The starting design was a 91-residue minibinder directed at an EsaB/YukD family protein from Staphylococcus. All structures and binding effects described here were computed, and none was measured.

Target sequence: MKHHINITLDFKNYNLGTYDLAVPIHLPIKRLIPLIIESLELRNVDQPIQVKVITKSQLLTESDCLKDFNVGNGDILKVI

Starting binder sequence: SVAELEELYPPEARRALEKAKKKLLKLYKEFEKEKDEEKREKIAEKAYKVAIKFNGKFGINNPILNILLEMFSGGEEMTYEEYMEEIRALQ

Backbone model:
């Protein structure tokens, strides 16, 4: 079982770009998104962080993990 | 092949990619020896940061780095040698 999926992470709500990334599927959103923000040195991303899976019209909140939703390679995740 | 695509990267990206690969392998040696699950998780987090920083800086989602990241999942499914063979098959 793969533990990472390749997705597009969209930060356009924060006047930042989109990023094609491998992301771990077992981390909750509250852990995953700040880790990516820190690693990419992004600024001015507000809390609380929610993520919409645009390709599947699903909203994930702080305690949700990608592994528990039908999210796979090629999905677009928009940071709300 | 992945090796052929990497030859098309800008020189600074190629150098950074090799540094990232070396760092991940060094971190994996630490991960293998560490028995404390909390510390193992911290090492895996460091490895993820290395890969994401490369991807973000150059806009490149490199498949070799992604395979190396899978090694840190605590994976009882594959051995180190099996991961290395997967990498060789891409090149």
């Amino acid at each position: 079982m793969k533990h990472h999926i390749n997705i597009t992470l969209d930060f356009k709500n924060y006047n930042l770009g989109t990023y094609d990334l491998a992301v771990p599927i077992h981390l909750p959103i509250k852990r995953l998104i700040p880790l990516i923000i820190e690693s990419l040195e992004l600024r001015n991303v507000d809390q609380p962080i929610q993520v919409k899976v645009i390709t599947k019209s699903q909203l994930l909140t702080e305690s949700d993990c990608l592994k528990d939703f039908n999210v796979g390679n090629g999905d677009i995740l928009k940071v709300i | 092949s992945v090796a052929e695509l990497e030859e098309l990267y800008p020189p600074e990206a190629r150098r950074a990619l090799e540094k990232a690969k070396k760092k991940l392998l060094k971190l994996y040696k630490e991960f293998e020896k560490e028995k404390d699950e909390e510390k193992r998780e911290k090492i895996a987090e460091k490895a993820y940061k290395v890969a994401i920083k490369f991807n973000g800086k150059f806009g490149i989602n490199n498949p070799i780095l992604n395979i190396l990241l899978e090694m840190f999942s605590g994976g009882e499914e594959m051995t180190y040698e099996e991961y290395m063979e997967e990498i060789r098959a891409l090149q």

The binder sat on the target mainly through its third and fourth helices. On helix 3, Y48 lay against target H4, A22, V23, P24 and L35 and hydrogen-bonded to the A22 backbone, while I52 met target L21 and S39. Binder E41 and K49 formed salt bridges with target R31 and E38, respectively, and binder E45 and K49 rested on target L35.

Binder N61, in a loop, touched target L21 and hydrogen-bonded to target N6. On helix 4, N66 also bonded to N6, while L69, E70 and S73 engaged the target's N-terminal stretch, K2 to H4. This design was the first incumbent, the best so far, on which each variant was built and against which it was judged.

## Variant 1: position 86

The first substitution was E to K at position 86, on binder helix 5, where the glutamate only grazed target K2. Predicted binding was essentially unchanged, and the incumbent stayed. The lysine found no lasting partner. Elsewhere, binder E41 gained contact with target H26, and binder Y48 lost target A22 and L35. Position 86 was probably too peripheral for its charge to matter much.

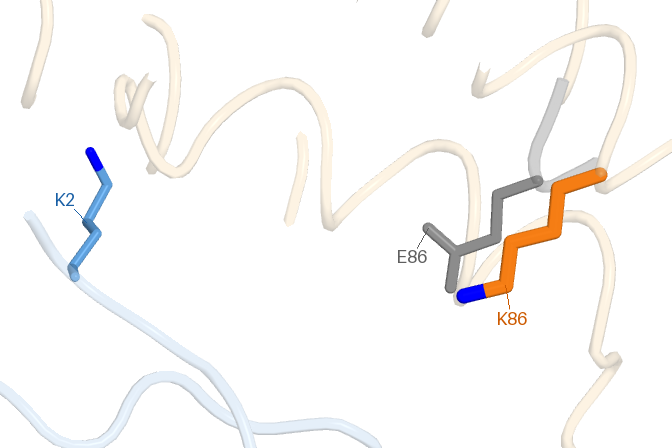
E to K at binder position 86 near target K2, with the old side chain in gray, the new one in orange and target residues in blue. In every panel, a dashed line is a polar contact in that particular model; the text counts only contacts that most of the models share.

## Variant 2: positions 70 and 77

This variant combined E to Q at position 70 with E to D at position 77. E70 had lain against target K2, H3 and H4, hydrogen-bonding to the backbone and side chains of both histidines, while loop residue E77 had brushed target M1 and H3. The pair was predicted to bind worse and was dropped. No reliable bound arrangement emerged. The extensive bonding of E70 made it the likelier cause, though this variant could not separate the two.

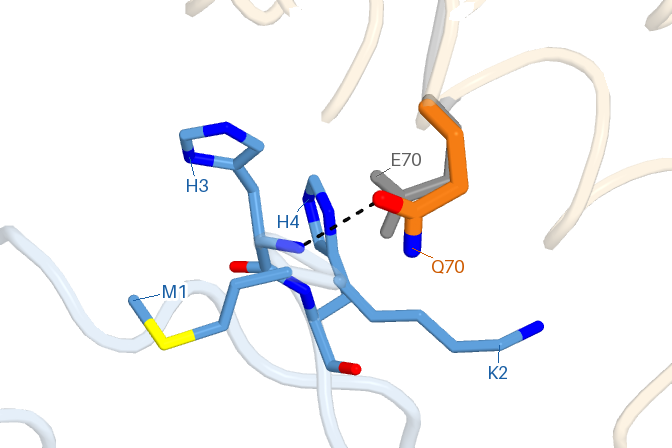
E to Q at position 70, with target M1, K2, H3 and H4.

## Variant 3: position 70

Here E to Q at position 70 was made alone, again at the glutamate bonded to target H3 and H4. The modelled interaction got weaker, so E70 stayed. The binder again could not be placed with confidence, showing that this substitution sufficed for a loss. Glutamine keeps the length but loses the charge and turns an acceptor oxygen into a donor group, which may suit backbone NH groups and histidines less well.

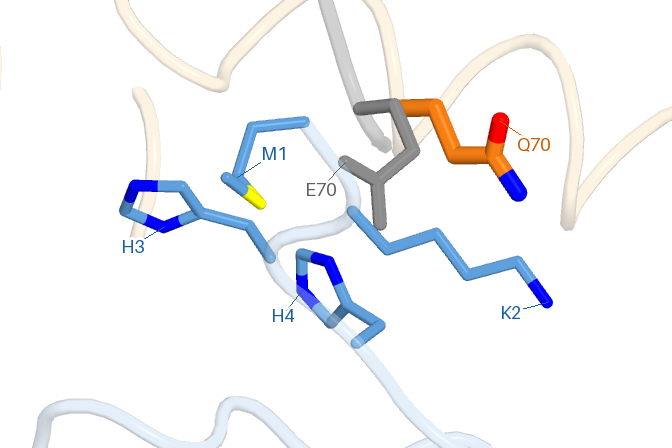
The single substitution E to Q at position 70, beside target M1 through H4.

## Variant 4: position 52

The substitution I to K at position 52 replaced a helix 3 side chain that nestled against target L21 and S39. The variant was a poorer predicted binder and was set aside. Its position on the target was uncertain. This patch is largely hydrophobic, so lysine would presumably have to bury a charge while giving up the compact fit of isoleucine.

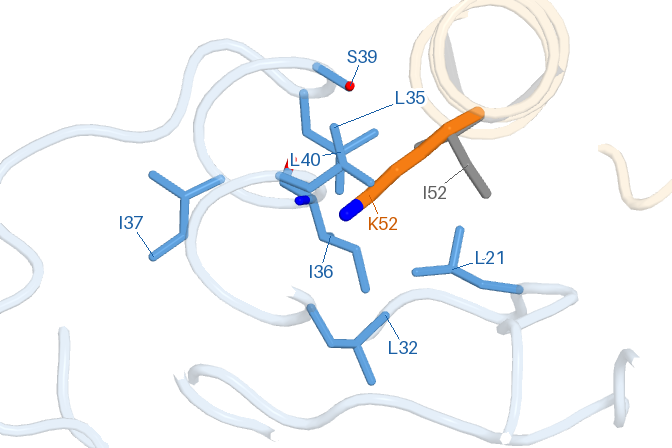
I to K at position 52, overlaid on the earlier design's pose, with target L21, L32, L35, I36, I37, S39 and L40.

## Variant 5: position 70

Next came E to R at position 70, reversing the charge of the residue that held target K2, H3 and H4. It was predicted to bind worse, and the incumbent stood. There was no dependable complex to inspect. Arginine cannot accept the hydrogen bonds that glutamate can, and target K2 might repel it. Together with the glutamine result, this suggested a preference for an acid here.

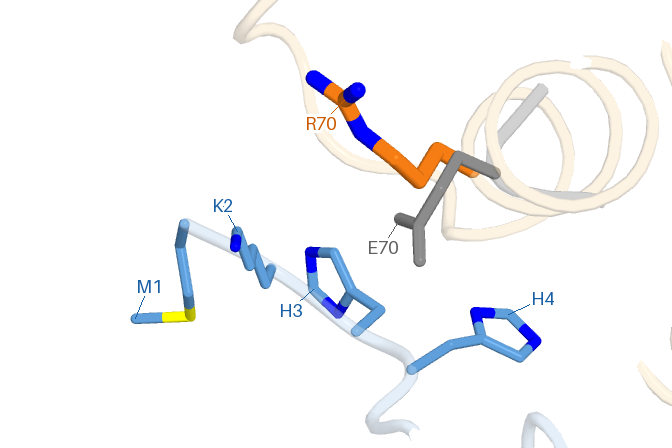
E to R at position 70, alongside target M1, K2, H3 and H4.

## Variant 6: position 45

With E to N at position 45, the variant altered a helix 3 residue that leaned on target L35. The modelled interaction weakened, and E45 was retained. The binding geometry was left unresolved. Asparagine may be too short to cover L35, and it offers no negative charge to nearby target R31.

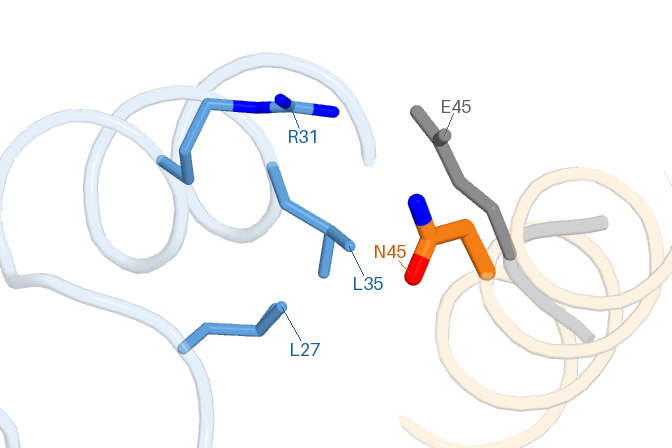
E to N at position 45, with target L27, R31 and L35.

## Variant 7: position 69

This variant made L to N at position 69, where the leucine had rested against target H4. It was a poorer predicted binder and was not kept. No trustworthy placement was found. A shorter side chain may have failed to reach the histidine ring, and asparagine is also less favorable within a helix.

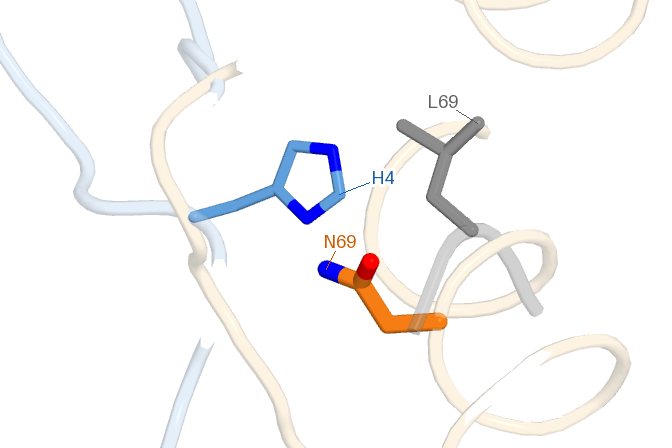
L to N at position 69, superimposed on the earlier design's pose, with target H4.

## Variant 8: position 66

The substitution N to D at position 66 put a charge on the helix 4 residue that hydrogen-bonded to target N6. The variant was predicted to bind far better and became the incumbent. Yet D66 only skimmed target H4, N6 and A22, and binder Y48 lost its contacts with target A22 and L35, so the contacts did not explain the gain. One possibility was that a carboxylate complemented the hydrogen-bond donors of H4 and N6 better than an amide of the same size.

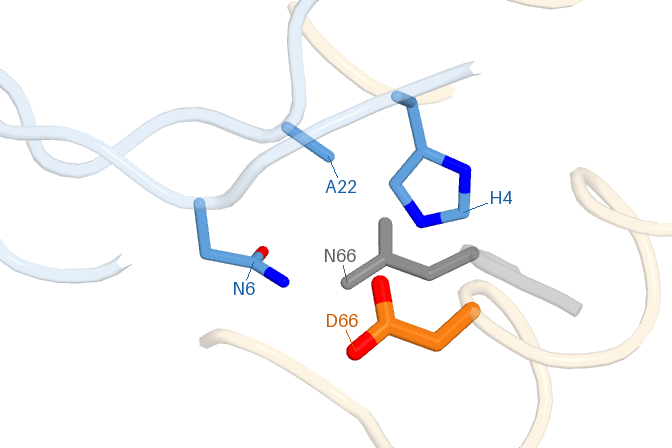
N to D at position 66, near target H4, N6 and A22.

## Variant 9: position 69

On the D66 background, L to Q at position 69 replaced a leucine that now only lightly touched target H4 and A22. The modelled interaction was about as strong as before, so L69 remained. Q69 settled against H4. Binder Y48 exchanged target V23 for H26 and L35, and binder N55 bonded to the target A22 backbone. Glutamine is longer and more helix-friendly than asparagine, which may explain why it was tolerated, although the two were tried on different backgrounds.

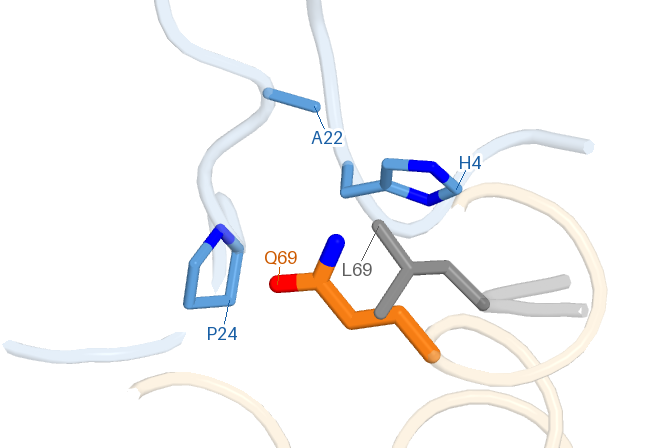
L to Q at position 69, with target H4, A22 and P24.

## Variant 10: positions 42 and 45

Helix 3 received K to Y at position 42 and E to Y at position 45. K42 had no persistent target contact, whereas E45 now formed a salt bridge with target R31 and lay on target L35. The variant was predicted to bind worse and was discarded. Y42 found no partner, and Y45 kept L35 but lost the salt bridge. New contacts from binder K49, I52 and N55 did not compensate. Losing the acid plausibly hurt, as with asparagine at 45, but the two tyrosines were not tested separately.

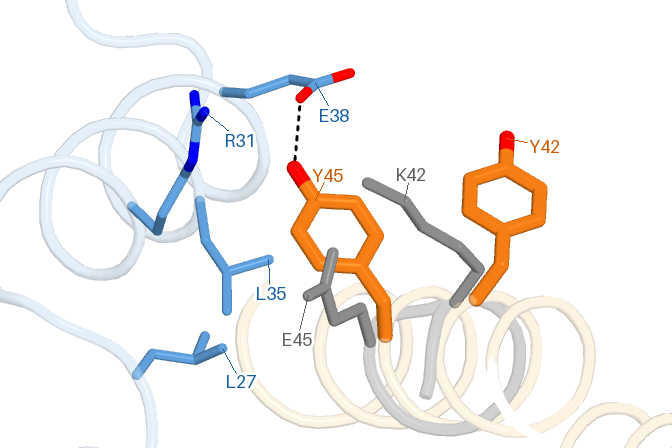
K to Y at position 42 and E to Y at position 45, with target L27, R31, L35 and E38.

## Variant 11: position 55

The substitution N to Q at position 55 lengthened a helix 3 side chain that had only fleeting contact with target D20, L21 and A22. This was a better predicted binder, and it became the incumbent. Q55 lay against L21 and hydrogen-bonded to the A22 backbone, while binder D66 gained a hydrogen bond to target H4. The extra methylene probably let the amide reach the target strand more comfortably.

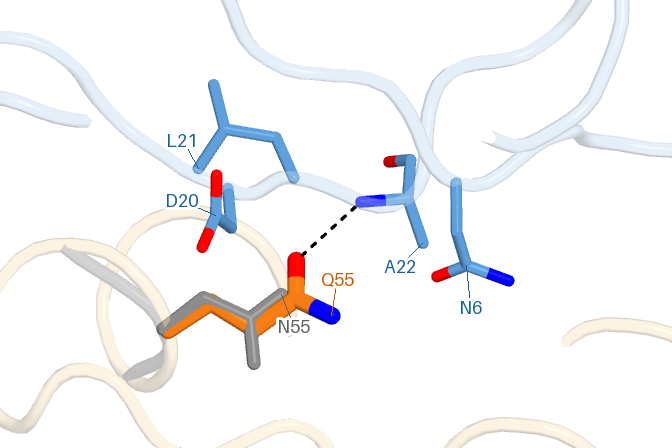
N to Q at position 55, facing target N6, D20, L21 and A22.

## Variant 12: positions 41 and 56

This variant paired E to D at position 41 with G to I at position 56. E41 had touched and hydrogen-bonded to target H26, and G56 had just grazed target Y19, L21 and L40. The modelled interaction got much weaker, and neither substitution was kept. The complex could not be modelled convincingly. Aspartate may have fallen short of H26, or isoleucine may have crowded a close approach that glycine allowed; either or both could be responsible.

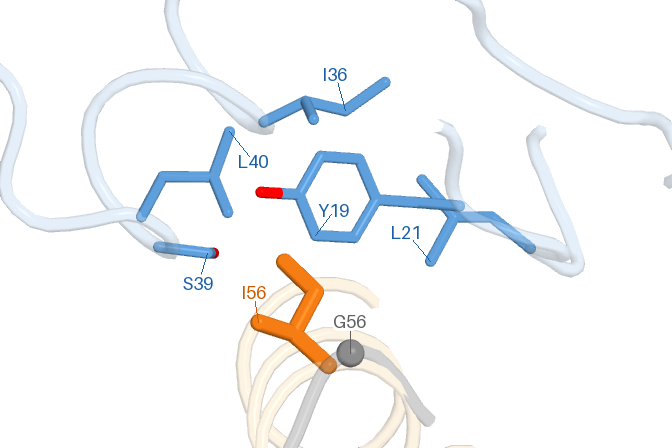
G to I at position 56, with target Y19, L21, I36, S39 and L40.

## Variant 13: position 73

Next was S to T at position 73, on helix 4, where the serine was now only marginally in contact with target K2. The variant was predicted to bind worse, leaving the incumbent in place. T73 pressed against target H3, while binder Y48 lost target V23. The branched side chain may have nudged the binder away from its preferred seating.

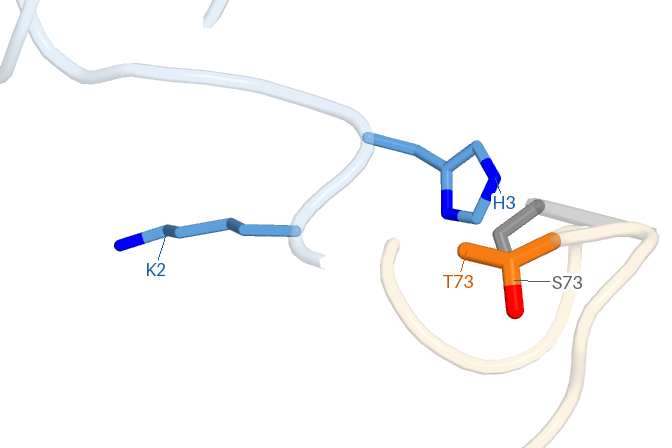
S to T at position 73, beside target K2 and H3.

## Variant 14: positions 66 and 70

Here D to E at position 66 came with E to Y at position 70. D66 had hydrogen-bonded to target H4, and E70 had rested against the same histidine. The result was a poorer predicted binder, which was not carried forward. E66 bonded to target N6 instead, and Y70 still lay on H4. Either the longer acid at 66 or the lost charge at 70 could account for the decline.

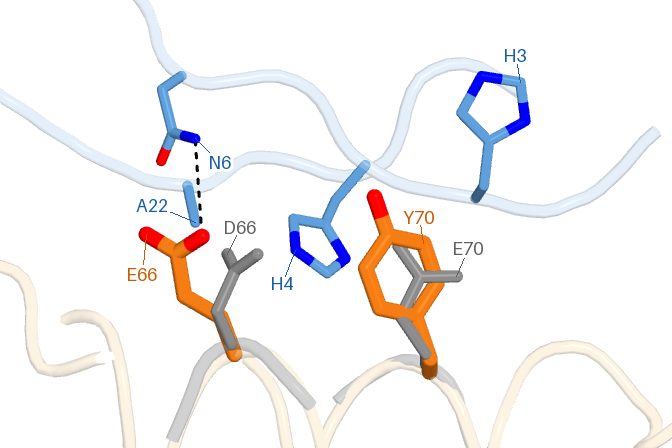
D to E at position 66 and E to Y at position 70, with target H3, H4, N6 and A22.

## Variant 15: position 55

The substitution Q to Y at position 55 replaced the amide that touched target L21 and bonded to the target A22 backbone. It was predicted to bind far worse, so Q55 stayed. Y55 leaned on A22 without the hydrogen bond, and binder D66 and E70 both lost their contacts with target H4. The ring was probably too bulky for a site that suited a slender amide, disturbing helix 4 as well.

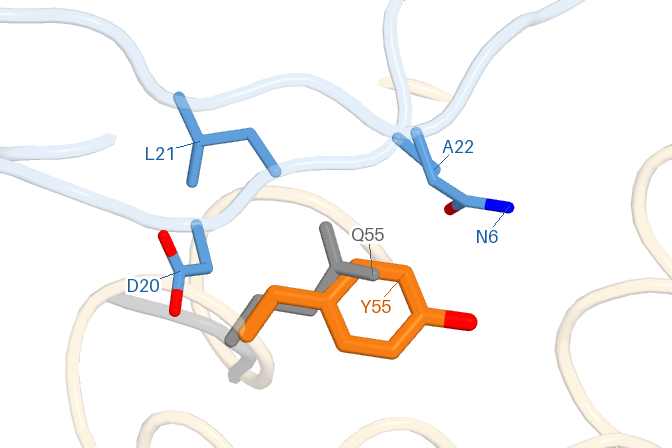
Q to Y at position 55, with target N6, D20, L21 and A22.

## Variant 16: position 66

With D to N at position 66, the residue bonded to target H4 reverted to its starting identity. The modelled interaction became much weaker, and D66 was retained. The binder no longer had a well-defined placement. Because the two side chains are nearly identical in shape, this pointed to the carboxylate as the important feature, even with Q55 present.

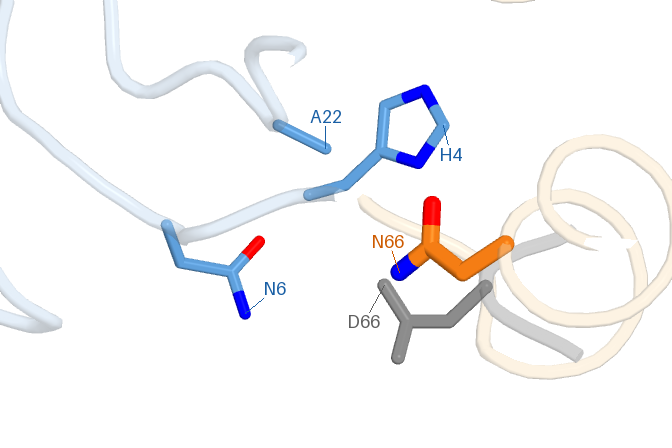
D to N at position 66, next to target H4, N6 and A22.

## Variant 17: positions 5 and 65

This variant combined L to E at position 5, on helix 1, with L to I at position 65, on helix 4. Neither leucine had a regular target contact. It was predicted to bind better and took over as the incumbent. Neither new residue engaged the target, and binder Y48 lost a hydrogen bond to target H4, so the contacts offered no explanation. An effect on the binder's own packing or overall charge was possible, but neither substitution could be credited individually.

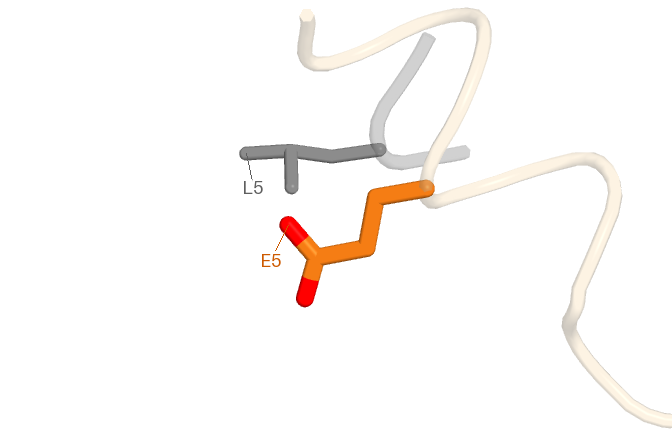
L to E at position 5, with no target residue close enough to be drawn.

## Variant 18: position 73

The substitution S to V at position 73 replaced a serine that now sat against target K2. The variant was a poorer predicted binder, and the incumbent held. V73 met target H3 instead, and binder E41 lost a salt bridge with K2. Threonine had also contacted H3 despite keeping a hydroxyl, so branching or bulk seemed a likelier problem than lost polarity.

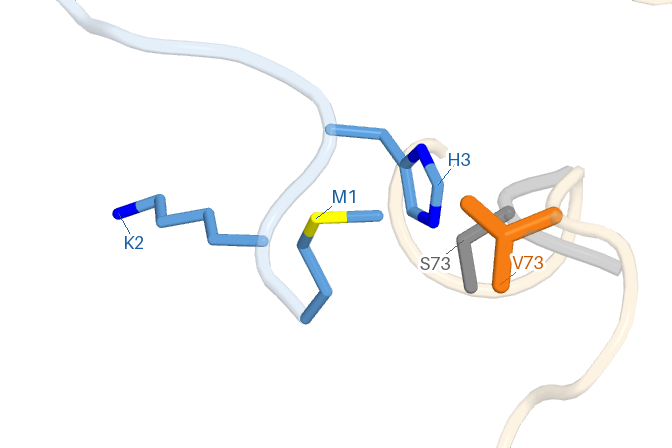
S to V at position 73, with target M1, K2 and H3.

## Variant 19: position 66

Here D to S at position 66 removed the carboxylate that now hydrogen-bonded to both target H4 and N6. The variant was predicted to bind far worse and was dropped. S66 had no stable partner, and binder E41 lost target K2 and its packing against target H26. Binder Y48 gained target L35, and binder E70 bonded to the target H3 and H4 backbone, without making up the loss. Like asparagine, serine probably could not replace the charged acceptor.

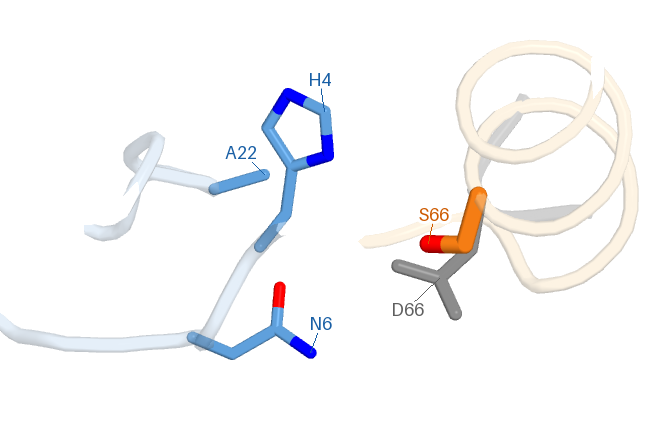
D to S at position 66, near target H4, N6 and A22.

## The final design and what the target favors

The best design overall was variant 17, a far better predicted binder than the start, with a confidently modelled interface. It carried L to E at position 5, N to Q at position 55, L to I at position 65 and N to D at position 66.

Final binder sequence: SVAEEEELYPPEARRALEKAKKKLLKLYKEFEKEKDEEKREKIAEKAYKVAIKFQGKFGINNPIIDILLEMFSGGEEMTYEEYMEEIRALQ

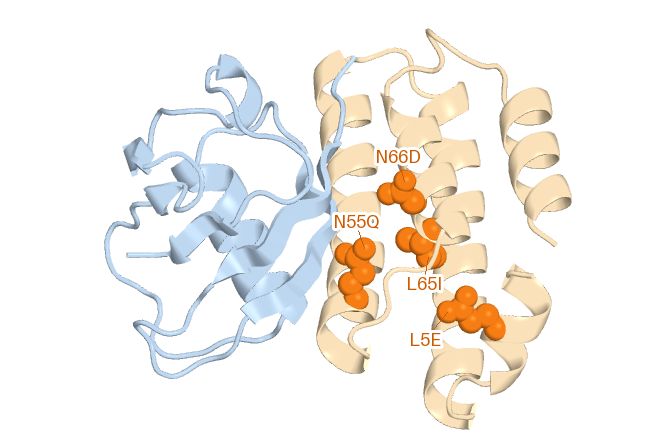
The whole final complex, with the target in pale blue, the binder in pale orange and the side chains that differ from the start as orange spheres.

The predictions favored, most clearly, aspartate at binder position 66, facing target H4 and N6, and glutamine at 55, reaching target L21 and the A22 backbone. Between the polar contacts, they favored hydrophobic I52 against target L21, S39 and L40. Binder Y48 covered target H4, A22, V23 and P24, and binder K49 paired with target E38, though neither was varied.

Glutamates were worth keeping at binder 45, against target R31 and L35, and at 70, although E70 had no steady contact in the final model. Binder E41 met target K2 and H26 but was never changed alone. The predictions accepted leucine or glutamine at 69, beside target H4, and preferred a small serine at 73, beside target K2.

They disfavored neutral residues at 66, an aromatic ring at 55, lysine at 52, asparagine at 45 or 69, glutamine or arginine at 70, and branched side chains at 73. Overall, they favored a hydrophobic center bordered by acids and an amide of the right length, with little tolerance for added bulk.